Engineer: The target is a bacterial nucleoside 2-deoxyribosyltransferase: MSVVLLPPTITPIHGPLVFLAGPIQGAPDWRAEAIRWFAEHAPSLVVASPRRPDRAGAFDYAAQVDWETHHLRRAAECGVILFWLPAEAVSTPGRAYAQTSRFELAEWKVRHERDGVRLVVGIGDGFSGARYIRHRFGQDCPRVPLVSSLPAVCAAAARLANSATGPRSRWLNWPSITTGISSPSRGIPD

The starting design is a 64-residue minibinder: MSSLFKGEGKETLKAAKEWLKIRDEMLAKGIEPDDLNIVPEDMENYTDEQIQENFDEIRKKYLS

Where does it sit?

Analyst: Its first helix lies along the target helix bearing T100, F103 and V110. Its N-terminal loop reaches toward the target's Y132 and R136, and its middle loop runs past the target's Q25 and G94. These structures and all the outcomes are computed predictions, with no binding measurements behind them.

Engineer: What happens with G9S and R23N?

Analyst: The pair is predicted to be deleterious. In the binder, loop residue G9 only grazes target V110, while R23, in the first helix, forms a salt bridge with target E68 despite nearby positive charges. Neutral asparagine would forfeit that bridge, though the mutant has no reliable pose to confirm this.

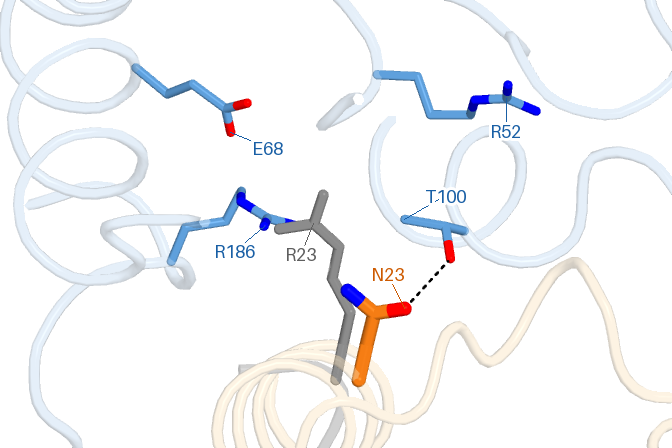
R23N near target R52, E68, T100 and R186, with the old side chain gray, the new one orange and target residues blue. Each close-up shows one of several predicted models, with close polar atoms joined by dashes; the discussion ignores those that don't recur across predictions.

Engineer: And M1A, A28T and D34L?

Analyst: These are predicted to be strongly deleterious. M1 has no lasting contact, A28 rests against target Y61, and D34, in the middle loop, hydrogen-bonds to the side chain and backbone of target T100. The mutant's placement is uncertain, but leucine's side chain cannot make those bonds, a plausible cost.

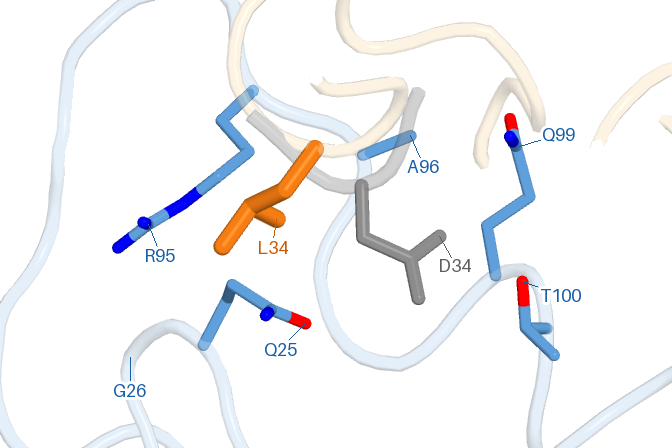
D34L overlaid on the earlier pose, near target Q25, Q99 and T100.

Engineer: How about L13Y with I38Q?

Analyst: The prediction is strongly deleterious, with no dependable pose. L13, in the first helix, fits against target E107 and V110, whereas loop residue I38 has no steady partner. Tyrosine may be too bulky there, or glutamine may unsettle the loop.

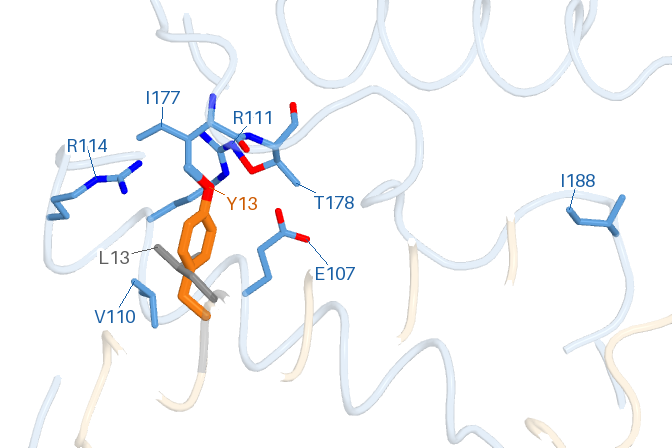
L13Y beside target E107, V110, R111 and R114.

Engineer: What do E32H, N37H and M43Q do?

Analyst: Together they are predicted to be deleterious. In the starting loop, E32 pairs with target R52 and hydrogen-bonds to Q25, N37 bonds to target G94, and M43 leans on target F103. The new contacts are unresolved, but losing either a charge or a hydrophobic contact could matter.

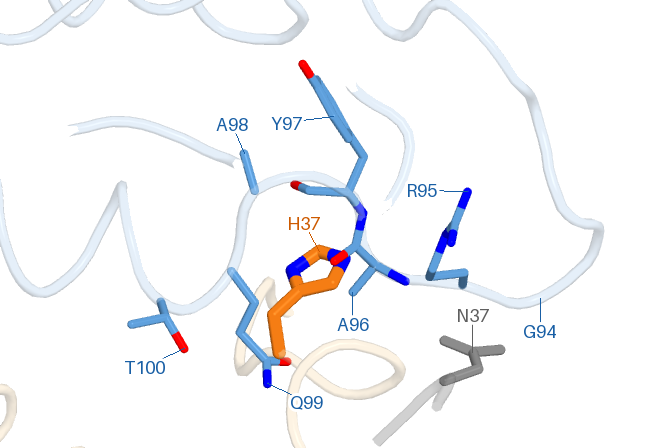
N37H overlaid on the earlier pose, near target G94, R95 and A96.

Engineer: F5A and L27H?

Analyst: This mutant is predicted to be deleterious and cannot be placed reliably. F5, in the N-terminal loop, nestles among target residues including L105, Y132, I133 and F137, while L27 only brushes target R52 and Y61. Alanine would probably leave the hydrophobic patch underfilled.

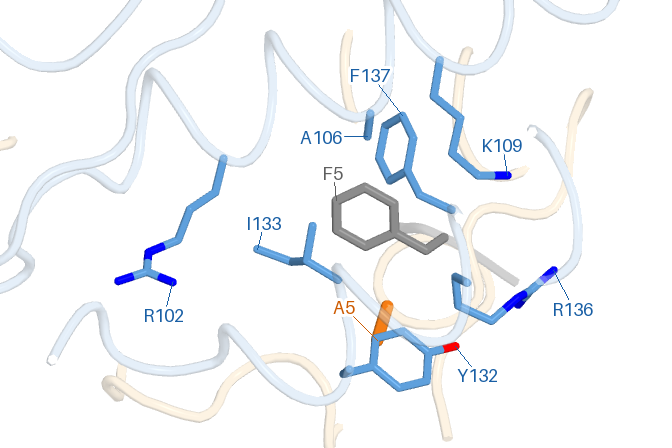
F5A among target Y132, I133, R136 and F137.

Engineer: What about M1Y, F5R and V39T?

Analyst: A strongly deleterious effect is predicted. Arginine would bring positive charge near target K109 and R136, and threonine would add polarity where V39 meets target Q99. Without a trustworthy pose these remain inferences, and M1Y may contribute too.

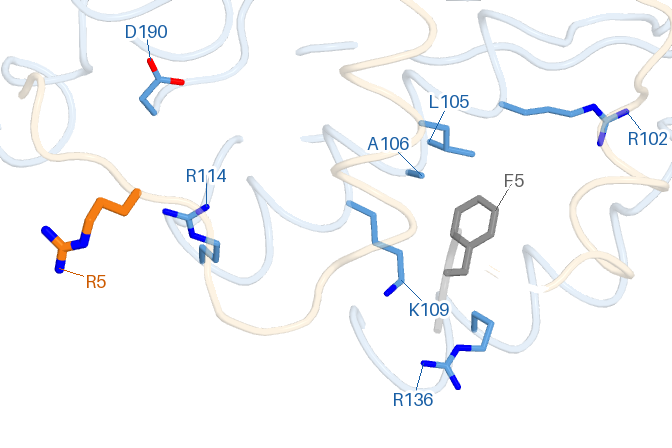
F5R overlaid on the earlier pose, near target L105, K109 and R136.

Engineer: How do L13I and D35S fare?

Analyst: They are predicted to be deleterious, and the pose is uncertain. Isoleucine branches closer to the backbone than leucine and may fit target E107 and V110 less well. Serine cannot keep the salt bridge from loop residue D35 to target R95.

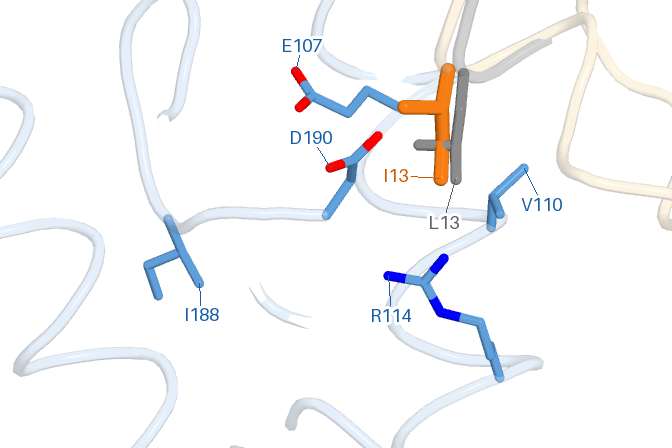
L13I beside target E107, V110 and R114.

Engineer: And F5Y with A16L?

Analyst: The predicted effect is deleterious. Tyrosine adds a hydroxyl to a largely hydrophobic contact, and leucine adds bulk where the binder's first helix lies against target E107. Either could interfere, but there is no clear pose to distinguish them.

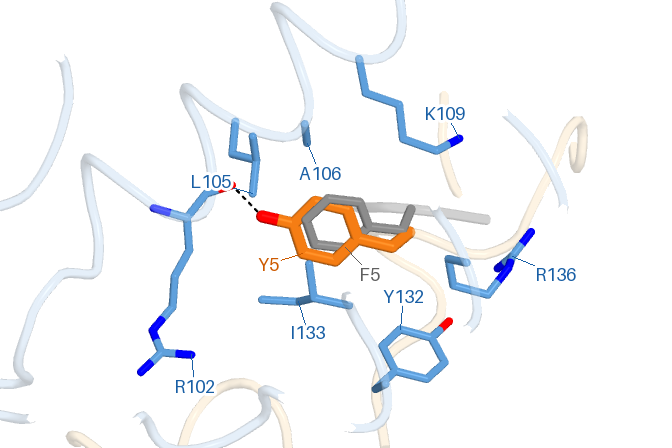
F5Y among target L105, Y132, I133 and R136.

Engineer: What comes of K6R, A16S and F55R?

Analyst: That set is predicted to be strongly deleterious, with no settled placement. K6 merely skims target Y132 and R136, and A16 touches target E107. F55, in the second helix, sits against target F103, so trading its ring for a charge is a reasonable suspect.

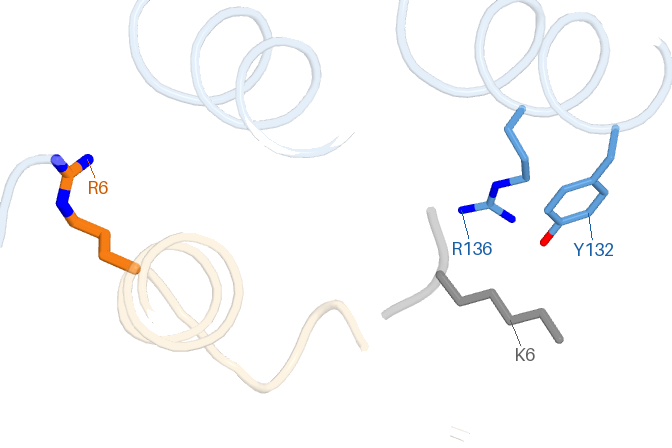
K6R overlaid on the earlier pose, near target Y132 and R136.

Engineer: E8A, W19F and V39L?

Analyst: The combination is predicted to be neutral, so the start remains the best design so far. F19, in the first helix, contacts target Q99, T100 and F103 but lacks tryptophan's hydrogen bond to T100. L39 scarcely reaches the target, and D34 loses its bond to the backbone of target T100. A new bond from the A8 backbone to target R114 may compensate.

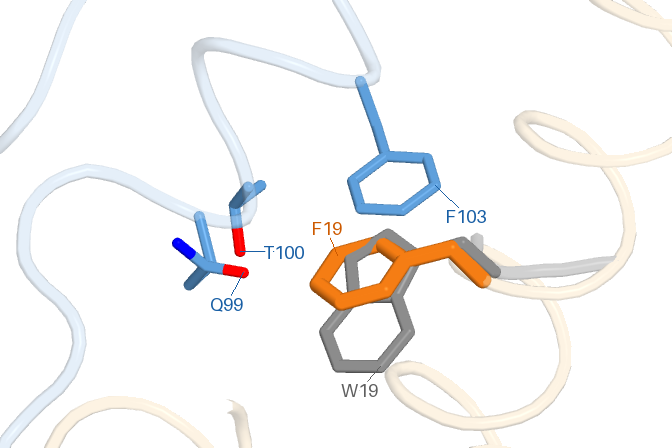
W19F against target Q99, T100 and F103.

Engineer: How does L13Y do alongside N37W?

Analyst: This pairing is predicted to be deleterious. Tyrosine again replaces the leucine lying against target E107 and V110, while tryptophan replaces the small amide that hydrogen-bonds to the backbone of target G94. Either ring might crowd its site, though the pose is too uncertain to tell.

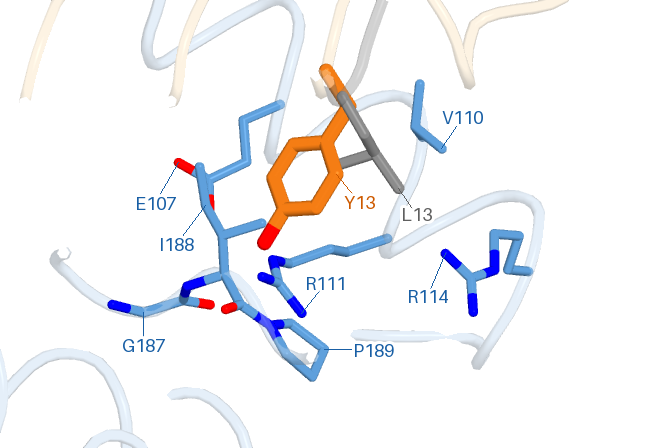
L13Y overlaid on the earlier pose, near target E107, V110, R111 and R114.

Engineer: And F5D with L27M?

Analyst: The two mutations are predicted to be deleterious together, and the mutant has no firm placement. Aspartate would put a small, charged group where F5 meets target L105, I133 and F137, which probably suits that patch poorly. L27 has only glancing contacts, but methionine's share cannot be separated.

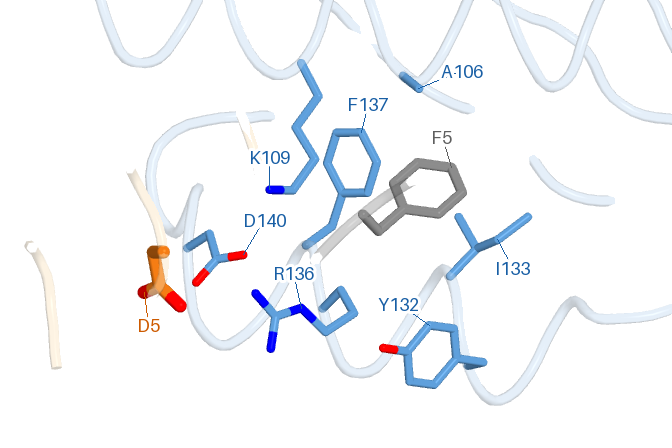
F5D overlaid on the earlier pose, near target K109, I133, R136 and F137.

Engineer: What about W19F with E32D and D34E?

Analyst: This is predicted to be beneficial and becomes the best design so far. F19 lies against target Q99, T100 and F103, the shorter D32 lets go of target Q25 and R52, and E34 loses the bonds to target T100. Meanwhile, N37 gains a hydrogen bond to target A96, and the I38 backbone gains one to target Q99. The mutated residues' contacts don't explain the gain, though the altered loop contacts might.

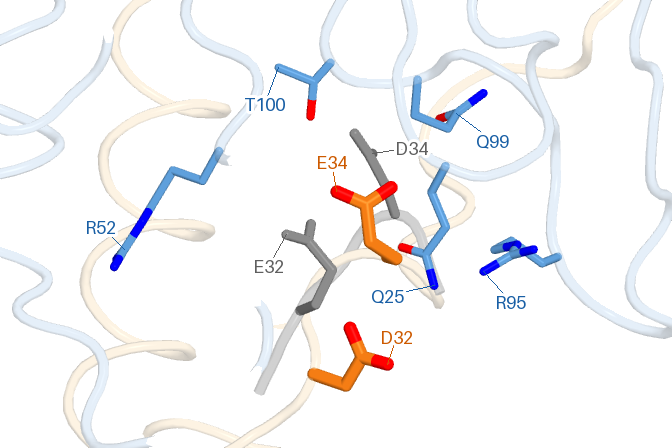
D34E and E32D near target Q25, R52, R95, Q99 and T100.

Engineer: From that design, what do E11D and F19W do?

Analyst: They are predicted to be strongly beneficial, and both are carried forward. Neither acid at binder position 11 holds a contact with the target, and the restored tryptophan meets the same target residues as phenylalanine: Q99, T100 and F103. The binder shifts, however. L4 moves from target F103 to I133, L20 reaches target F103, F5 leaves target L105 and A106, and K17 nears the like charge of target R111. The larger ring may seat the helix better beside the altered loop, but its effect is not isolated from E11D.

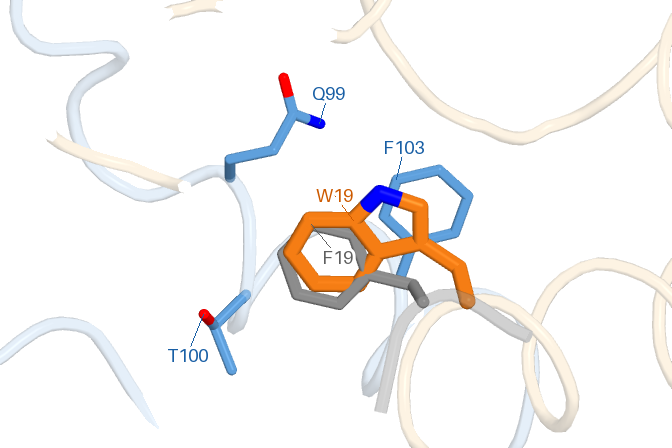
F19W against target Q99, T100 and F103.

Engineer: What happens with S2K and E34D?

Analyst: A deleterious effect is predicted, so neither is kept. Binder position 2 touches target Y132 with either residue. In the best design so far, E34 forms a salt bridge with target R95 and hydrogen bonds with target A96, Q99 and T100. The shorter aspartate holds only T100. The binder also moves, with W19 losing target Q99 and L20 losing target F103. The reduced reach could matter, as could the added positive charge near the N-terminus.

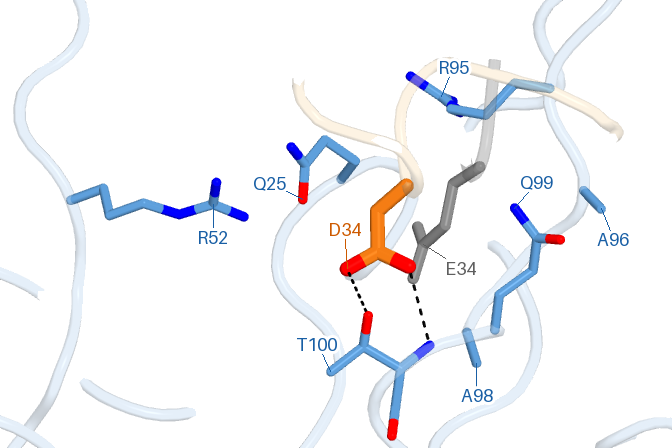
E34D near target R95, A96, Q99 and T100.

Engineer: And E34D with I38L?

Analyst: This mutant is predicted to be beneficial and is the new best design so far. D34 again gives up target R95 and holds T100. Where I38 had no lasting contact, L38 hydrogen-bonds through its backbone to target Q99. Elsewhere, W19 regains its bond to target T100, R23 trades target T100 for a salt bridge with E68, and D32 trades target R95 for Q25. Since E34D appears in both a deleterious and a beneficial mutant, its partner seems to matter. Leucine may help by letting the loop take a more suitable shape.

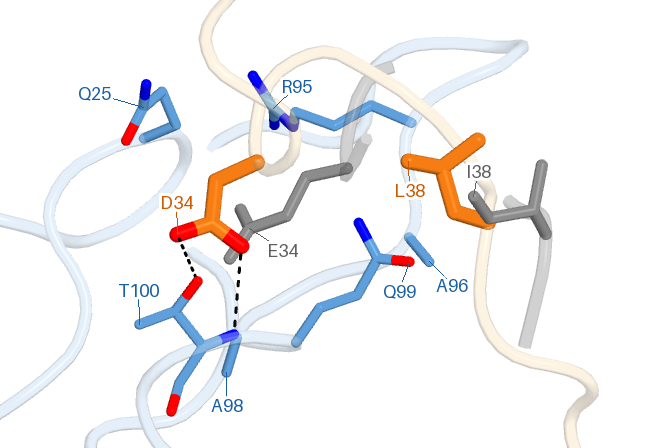
E34D and I38L near target Q25, R95, A96, Q99 and T100.

Engineer: How about W19F, D24N and N37P?

Analyst: The set is predicted to be strongly deleterious and is not kept. F19 retains its packing but loses the hydrogen bond to target T100, and N24 rests on target V65 just as aspartate does. Proline has no backbone NH to donate, and the backbone bond from position 37 to target G94 disappears. Nearby, D34 and L36 lose bonds to the target backbone at T100 and A96. Because W19F also occurs in neutral and beneficial mutants, disruption of the loop by proline is the likelier cause, though it is not isolated.

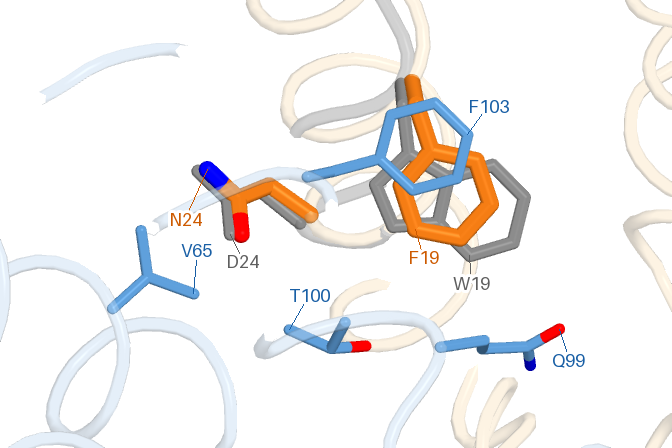
W19F and D24N near target V65, Q99, T100 and F103.

Engineer: Which design is best overall?

Analyst: It is the one reached with E34D and I38L: MSSLFKGEGKDTLKAAKEWLKIRDEMLAKGIDPDDLNLVPEDMENYTDEQIQENFDEIRKKYLS

Positions 19 and 34 have returned to their original residues, so it differs from the start by E11D, E32D and I38L. Together these are predicted to be strongly beneficial, and the interface is modelled with confidence.

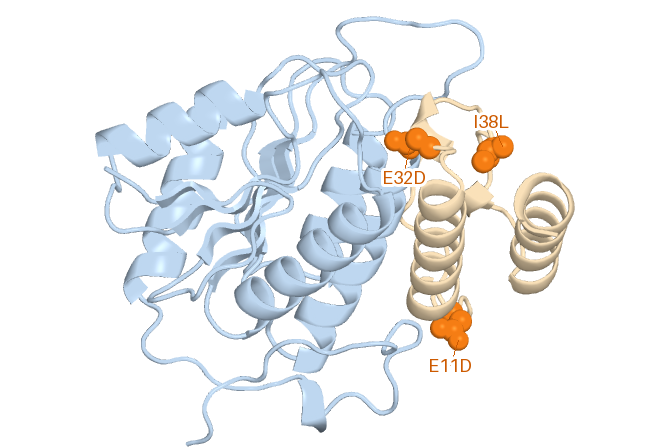
The final complex, with the target pale blue, the binder pale orange and the side chains that differ from the start as orange spheres.

Engineer: What does this target want from a binder?

Analyst: The predictions favor hydrophobic cover for target F103, supplied by binder A16, W19, V39, M43 and F55. Tryptophan at 19 also offers a hydrogen bond to target T100, although phenylalanine is tolerated in some combinations. They favor leucine at 13 against target E107 and V110, and phenylalanine at 5. Every replacement at those two positions belongs to a deleterious mutant, always with other mutations present.

On the polar side, they favor R23 opposite target E68, an acidic residue at 34 near target T100, and a middle loop, including N37 and L38, whose backbone can bond to target G94, A96 and Q99. They argue against charged or polar replacements for the hydrophobic contacts, extra bulk at 13 or 16, and proline or large rings at 37.